The binder, a nanobody, covers a patch of a bacterial antibiotic biosynthesis monooxygenase made up of a helical stretch, the loop that follows it and neighbouring strands. The surface mixes hydrophobic side chains with acidic ones. All structures here, and every gain, loss or lack of change, are computed estimates rather than measurements.

Target sequence: MAIVMVSDAGTDTVEQYDQIINQLDEAGYGNPQGRLSHTAALKDNGSYFVVDVWESAEDLERFAQVLVPLIEAVGGVAPDLKISPLHSMINGR

Starting nanobody sequence: QVQLQESGGGLVQAGGSLRLSCAASGTISVFSKMGWYRQAPGKERELVAGITYTGRANYADSVKGRFTISRDNAKNTVYLQMNSLKPEDTAVYYCAVRDFVPGSPNFWETYWGQGTQVTVSS

This is the structural model for those sequences.
Amino acid sequence: MAIVMVSDAGTDTVEQYDQIINQLDEAGYGNPQGRLSHTAALKDNGSYFVVDVWESAEDLERFAQVLVPLIEAVGGVAPDLKISPLHSMINGR
Amino acid sequence: QVQLQESGGGLVQAGGSLRLSCAASGTISVFSKMGWYRQAPGKERELVAGITYTGRANYADSVKGRFTISRDNAKNTVYLQMNSLKPEDTAVYYCAVRDFVPGSPNFWETYWGQGTQVTVSS
């Protein structure tokens, strides 16, 4: 069952986000299995939040094993996740 | 299924210290949050402290500066160091784990310990 995941980074910085993305790419996880979309948005406090769509919660859990150590390595903290079943996804042109 | 075992409660004089421990059996995810809640007689259970897998802690205002939560991921164990104890800290303290469980209806499960009594005498 596909899911929507919202992750607020709190006060972690966009520079930390960029470091995580670069490290994921270097480790071969730039396009992890089962992630249908990844969107990161800027917050007023210089932090960010992420909205992902995943093919399954199990795919997200598998990716988390790689992701969470990388968040820790750049000094970030595990975000609070909100996860809900996907109802509809409409892509732009 | 996660099972939780608390230890470290007891009787202590005001101003004293106690350290609570809670070990989780079974597998918990890297998205898990472990924590401590307390319930005094006639009152609702309230959050005392929580800690994420990477070590981010949050505390109830009534315990900030006096209590410290910590977590050992290799042992699946959470600790609560309670200093400068006051009689109003008297309660049953419950360990809790909120974990990401992909197969559950709401993706999250909360597991509770049976509780350990903390009594602070004046």

Numbering is sequential along each chain and follows no antibody scheme. Swaps are always made in the binder, on the best design so far, and each round is compared with that design.

Round 1 tests Thr54His + Pro102Leu + Phe107Met. In CDR2, Thr54 hydrogen-bonds to the backbone of target Ala78. In CDR3, Pro102 rests on target Ala57, Glu58 and Glu61, and Phe107 on target Ile3, Ala57, Ile83, Ser84 and Pro85. Predicted affinity is severely compromised. No reliable bound structure emerges, so the loss cannot be traced to one swap.

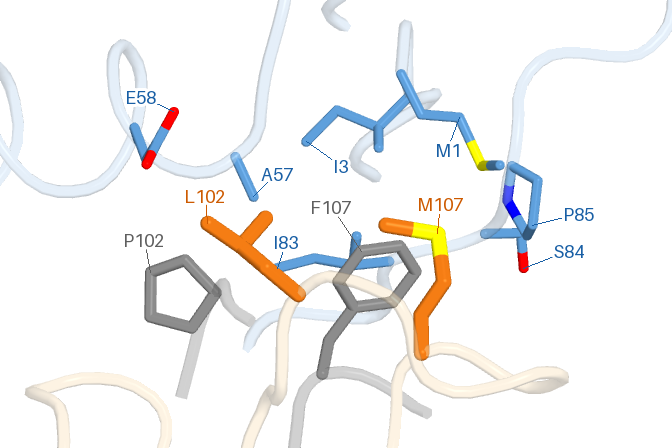
Phe107Met and Pro102Leu near target Ile3, Ala57, Glu58 and Ile83, with old side chains gray, new ones orange and target residues blue. Throughout, dashed lines are the polar contacts of just the one model drawn; some don't hold up in repeat predictions, and the text doesn't count them.

Round 2 combines Phe100Leu + Pro102Glu + Phe107Asp, all in CDR3, where Phe100 lies against target Ala57, Leu60, Glu61 and Ile83. With these applied, binding is expected to be greatly reduced. The model cannot place the binder confidently. Removing two aromatic rings while bringing negative charge toward the target's glutamates is plausibly costly.

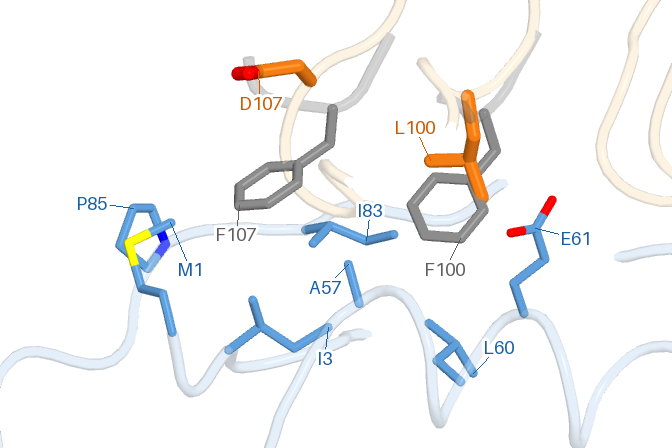
Phe107Asp and Phe100Leu, laid onto the earlier design's pose, near target Ile3, Ala57, Leu60 and Ile83.

Round 3 makes Val30Thr + Phe31Gly + Phe107Gly. In CDR1, Val30 touches target Ala64 and Val68, and Phe31 touches target Leu60, Ala64 and Leu81. All told, the variant is predicted to bind far more weakly. Its position on the target is uncertain, probably because two glycines replace so much hydrophobic surface.

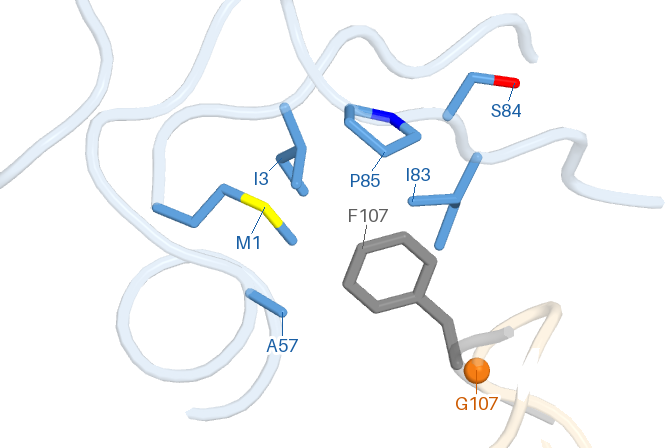
Phe107Gly, laid onto the earlier design's pose, near target Ile3, Ala57, Ile83 and Pro85.

Round 4 tests Pro102Arg alone, replacing the ring beside target Ala57, Glu58 and Glu61. Computed affinity is severely compromised, and no dependable pose remains. Although arginine complements the glutamates in charge, proline's compact shape or its restraint of the loop may matter more.

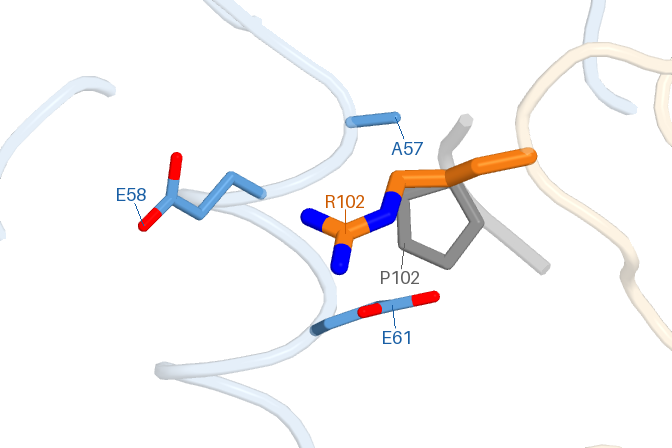
Pro102Arg beside target Ala57, Glu58 and Glu61.

Round 5 introduces Gly55Arg at a CDR2 position with no steady target contact. With it applied, modelled binding is enhanced. Arg55 forms a salt bridge with target Glu72, so the gain likely comes from reaching a new partner without giving up an existing side chain. The swap is carried forward.

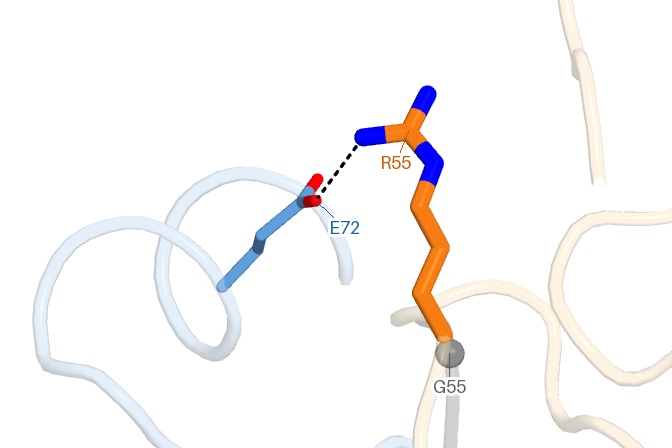
Gly55Arg with target Glu72.

Round 6 tests Phe107Tyr on the patch formed by target Ile3, Ala57 and Ile83 through Pro85. The variant is predicted to bind about as before. Tyrosine keeps those contacts except Pro85, which suggests that the ring does the work and the hydroxyl adds little. Phe107 stays.

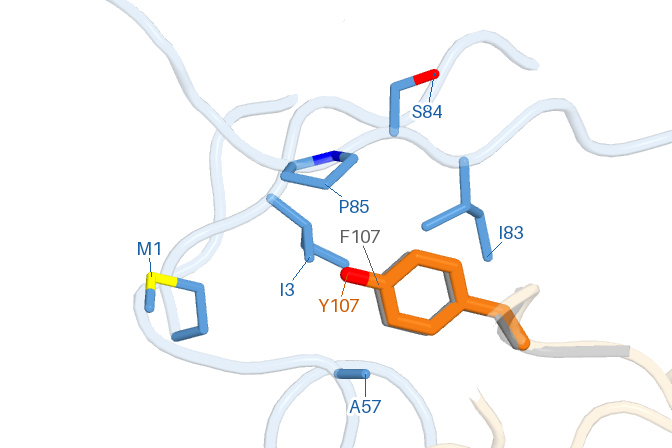
Phe107Tyr against target Ile3, Ala57, Ile83 and Ser84.

Round 7 makes Pro102Lys, again facing target Ala57, Glu58 and Glu61. Predicted affinity falls steeply, with no trustworthy complex. Like arginine, lysine is long and flexible, and its charge apparently cannot make up for the missing proline.

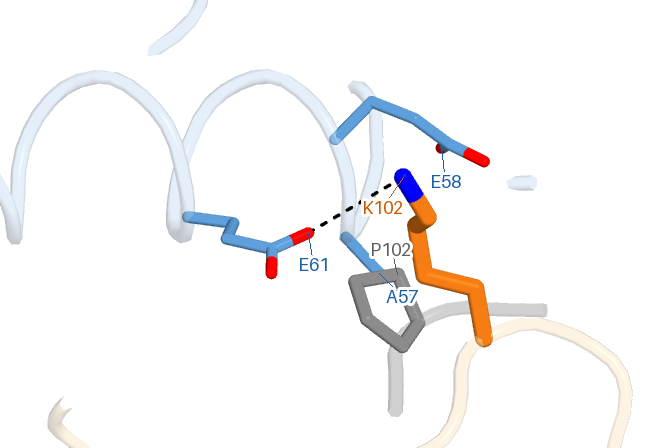
Pro102Lys beside target Ala57, Glu58 and Glu61.

Round 8 tests Thr54Val. In the best design so far, Thr54 touches target Glu72, Val77 and Ala78 and hydrogen-bonds to the Ala78 backbone. With the swap applied, binding is expected to be maintained. The similarly shaped valine keeps the packing but not the hydrogen bond, and binder Thr52 gains contact with Ala78. The hydroxyl seems dispensable, but the swap is not adopted.

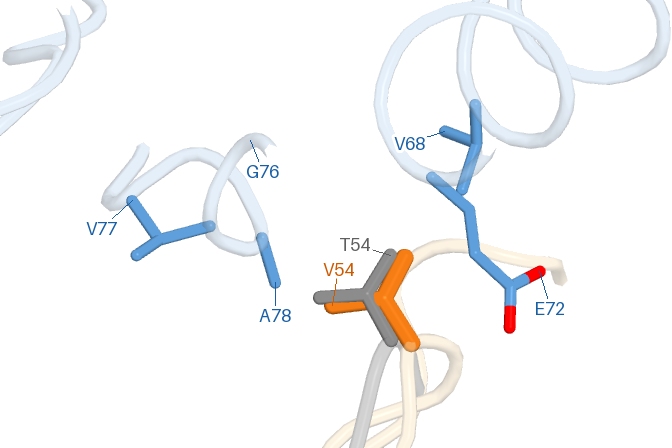
Thr54Val near target Glu72, Val77 and Ala78.

Round 9 pairs Tyr53Phe + Phe107Pro. Tyr53, in CDR2, leans on target Val68, while Phe107 covers the patch around target Ile83. The variant is predicted to bind much more weakly and has no well-defined placement. Proline, which removes an aromatic ring and constrains the backbone, is the likelier cause, though this round does not separate the two.

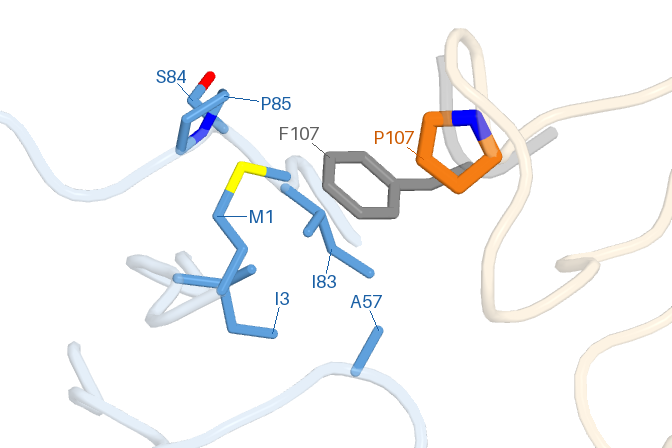
Phe107Pro, laid onto the earlier design's pose, near target Ile3, Ala57, Ile83 and Pro85.

Round 10 makes Val30Ile, adding one carbon to a side chain that meets target Ala64 and Val68. Computed affinity is severely compromised. Ile30 keeps both contacts and adds target Gln65, but binder Phe31 loses target Val68 and Pro79, and binder Thr54 loses target Val77. The extra bulk may push neighbouring residues out of place.

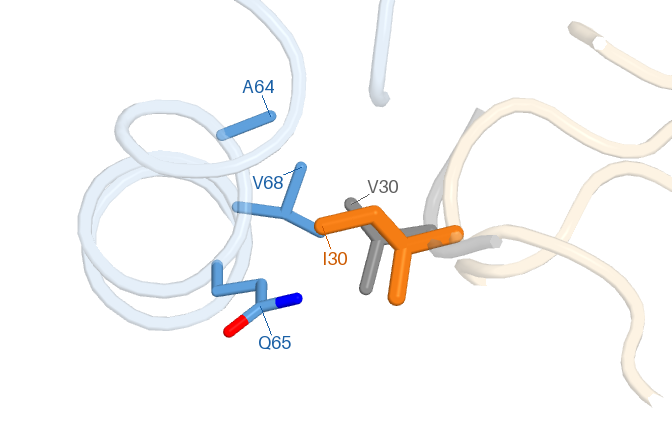
Val30Ile against target Ala64, Gln65 and Val68.

Round 11 revisits Pro102Arg, opposite target Ala57, Glu58 and Glu61, now with Arg55 present in the binder. With it applied, modelled binding is again greatly reduced and the pose is unresolved. The salt bridge from CDR2 does not appear to offset losing the proline.

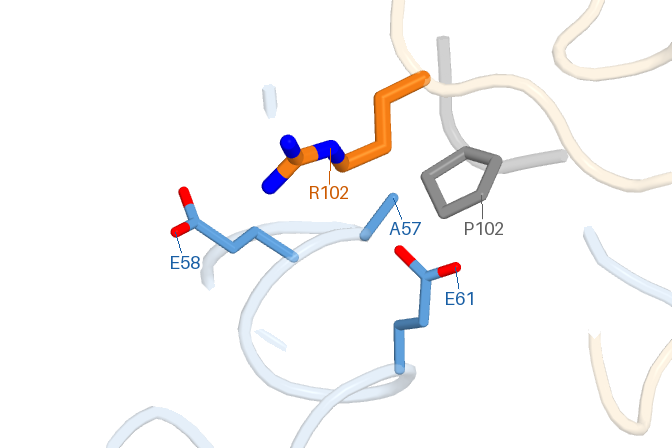
Pro102Arg near target Ala57, Glu58 and Glu61.

Round 12 combines Arg56Lys + Phe100Ile + Phe107Tyr. Arg56 touches target Val77, and both phenylalanines contact target Ala57 and Ile83. All told, the variant is expected to bind far more weakly, with no credible bound arrangement. Since Tyr107 is tolerated alone, suspicion falls on the other two swaps, especially the loss of the ring at 100.

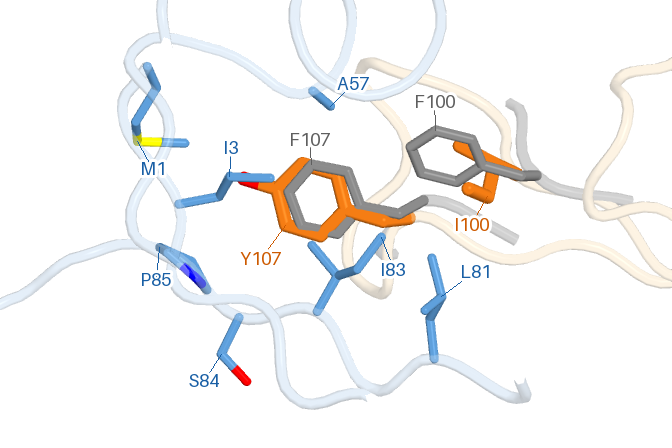
Phe107Tyr and Phe100Ile near target Ile3, Ala57, Leu81 and Ile83.

Round 13 tests Thr52Lys + Phe107Tyr + Trp108Phe. Thr52 only grazes target Val77, Phe107 occupies its usual patch, and Trp108 rests on target Leu81. Predicted affinity is improved. Lys52 lies along Val77, hydrogen-bonds to the backbone of target Ala78 and forms a salt bridge with target Asp80. Tyr107 keeps the phenylalanine's contacts, and Phe108 meets target Ile83. The lysine offers an attractive explanation, but its share is not isolated. All three swaps are carried forward.

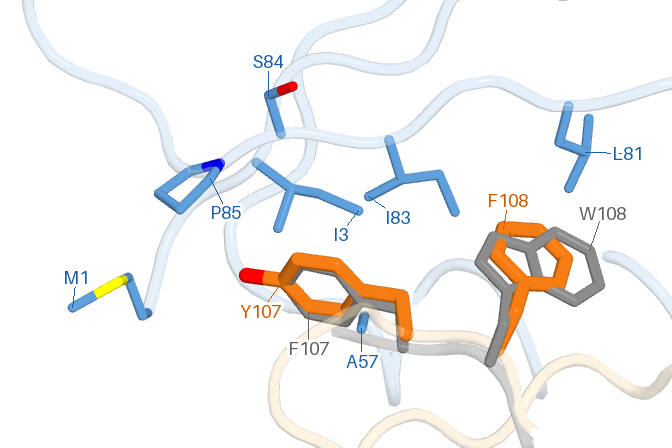
Phe107Tyr and Trp108Phe near target Ile3, Leu81, Ile83 and Pro85.

Round 14 makes Asn106Ser at a CDR3 position with no lasting target contact. With it applied, computed binding is essentially maintained. Serine finds no partner either, consistent with a position outside the interface. Asn106 stays.

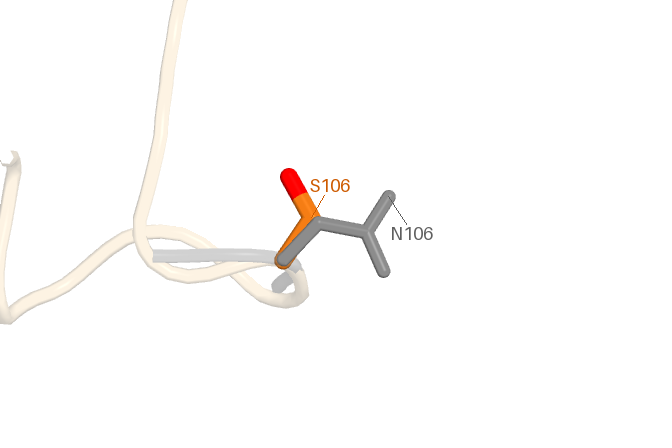
Asn106Ser, with no target residue close enough to be drawn.

Round 15 pairs Arg55Tyr + Phe100Ile, replacing the salt bridge to target Glu72 and the ring on target Ala57, Leu60, Glu61 and Ile83. The variant is predicted to bind much more weakly. Tyr55 hardly reaches Glu72, and Ile100 retains only Glu61. Binder Phe31 also loses target Val68 and Pro79, and binder Pro102 loses Glu61. Both swaps probably contribute, one removing a charge pair and the other hydrophobic coverage.

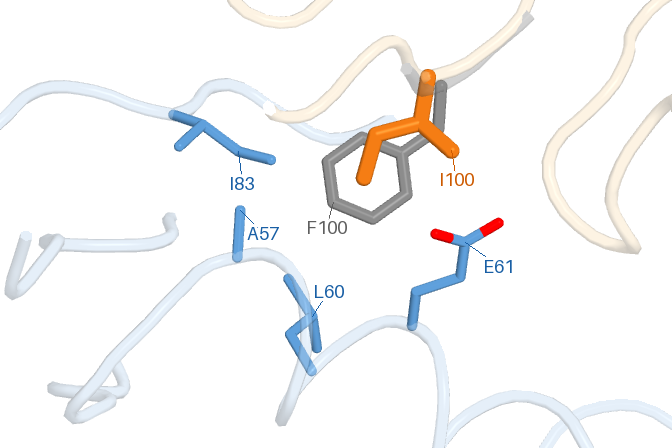
Phe100Ile near target Ala57, Leu60, Glu61 and Ile83.

Round 16 tests Thr54Val + Arg56Gly. Thr54 contacts target Glu72, Val77 and Ala78, including the Ala78 backbone, and Arg56 lies on Val77. Modelled affinity is improved. Val54 packs against Glu72 and Ala78 and makes a backbone-to-backbone hydrogen bond with Ala78, while Gly56 merely brushes Val77. Binder Lys52 trades its hydrogen bond to Ala78 for packing. Binder Arg55 gives up its salt bridge, instead bonding to the Glu72 backbone and touching target Gly75. As Thr54Val alone is neutral in an earlier design, glycine may let CDR2 settle differently, though it is never tested alone. Both swaps are carried forward.

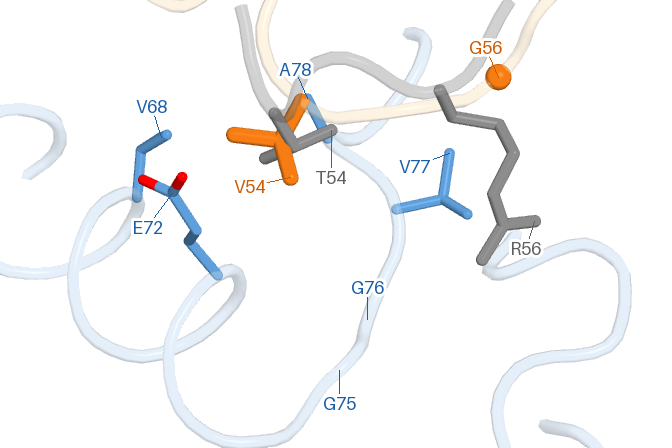
Thr54Val and Arg56Gly near target Glu72, Gly75, Val77 and Ala78.

Round 17 combines Arg55Ser + Tyr107Arg. Arg55 now hydrogen-bonds to the backbone of target Glu72 and Gly76 and touches Gly75, while Tyr107 covers the patch around target Ile3 and Ile83. With these applied, binding is expected to be greatly reduced. The modelled complex is unreliable. Serine probably lacks arginine's reach, and a charge at 107 likely suits that mostly nonpolar patch poorly.

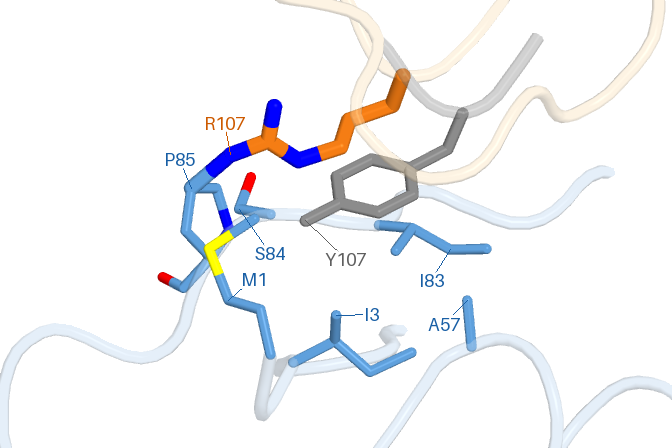
Tyr107Arg near target Ile3, Ala57, Ile83 and Pro85.

Round 18 makes Arg55Val + Tyr107Trp, replacing the same two sets of contacts. All told, the variant is predicted to bind far more weakly. Val55 touches target Glu72 and Val77, with a backbone hydrogen bond to Glu72. Trp107 reaches target Met1 and bonds to the backbone of target Ile83. Further contacts appear elsewhere, but binder Val54 loses both its packing and its hydrogen bond with target Ala78, and binder Pro102 loses target Glu61. The new contacts may come at the price of a poorer overall fit.

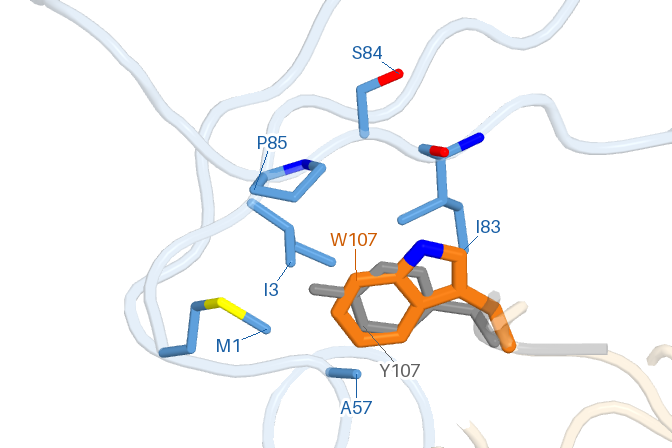
Tyr107Trp against target Met1, Ile3, Ile83 and Pro85.

Round 19 tests Val54Pro, where valine touches target Glu72 and pairs its backbone with that of target Ala78. Predicted affinity is severely compromised. Pro54 keeps only Glu72. Binder Lys52 switches from packing on Ala78 to hydrogen bonding with it, and binder Arg55 loses its bonds to target Glu72 and Gly76. Unlike threonine and valine, proline has no backbone NH, which probably breaks the pairing and shifts the loop.

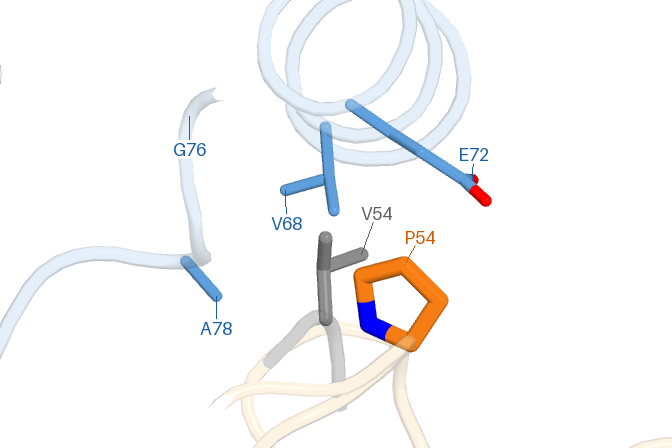
Val54Pro near target Glu72, Gly76 and Ala78.

The best design overall is that of round 16, which differs from the start by Thr52Lys + Thr54Val + Gly55Arg + Arg56Gly + Phe107Tyr + Trp108Phe. It is predicted to bind far more strongly than the starting nanobody, and its interface is modelled with confidence.

Final nanobody sequence: QVQLQESGGGLVQAGGSLRLSCAASGTISVFSKMGWYRQAPGKERELVAGIKYVRGANYADSVKGRFTISRDNAKNTVYLQMNSLKPEDTAVYYCAVRDFVPGSPNYFETYWGQGTQVTVSS

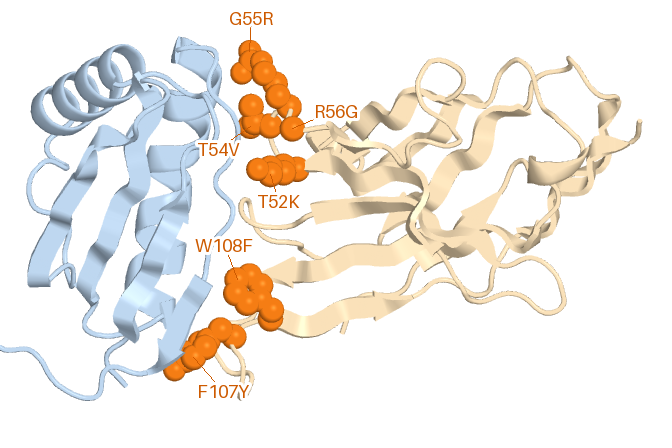
The whole final complex, with the target pale blue, the binder pale orange and side chains that differ from the start as orange spheres.

Against this target, the predictions favor a closely fitted, largely aromatic CDR1 and CDR3. Binder Val30, Phe31 and, from CDR2, Tyr53 cover the helix around target Ala64 and Val68, and Phe100 spans target Ala57, Leu60, Glu61 and Ile83. Binder position 102 favors proline, 107 accepts phenylalanine or tyrosine over target Ile3 and Ile83, and Phe108 meets target Leu81 and Ile83.

In CDR2, the predictions favor long basic side chains, with Lys52 reaching target Asp80 and Arg55 reaching Glu72 or the nearby backbone. Between them, valine or threonine at 54 holds target Ala78, and the best design combines valine there with glycine at 56.

The predictions disfavor extra bulk at binder position 30, proline at 54, and arginine or lysine at 102 despite the adjacent glutamates. Variants that remove the aromatic ring at 31, 100 or 107, enlarge 107 to tryptophan or replace Arg55 also fare poorly, although these changes are seen only in combination with others.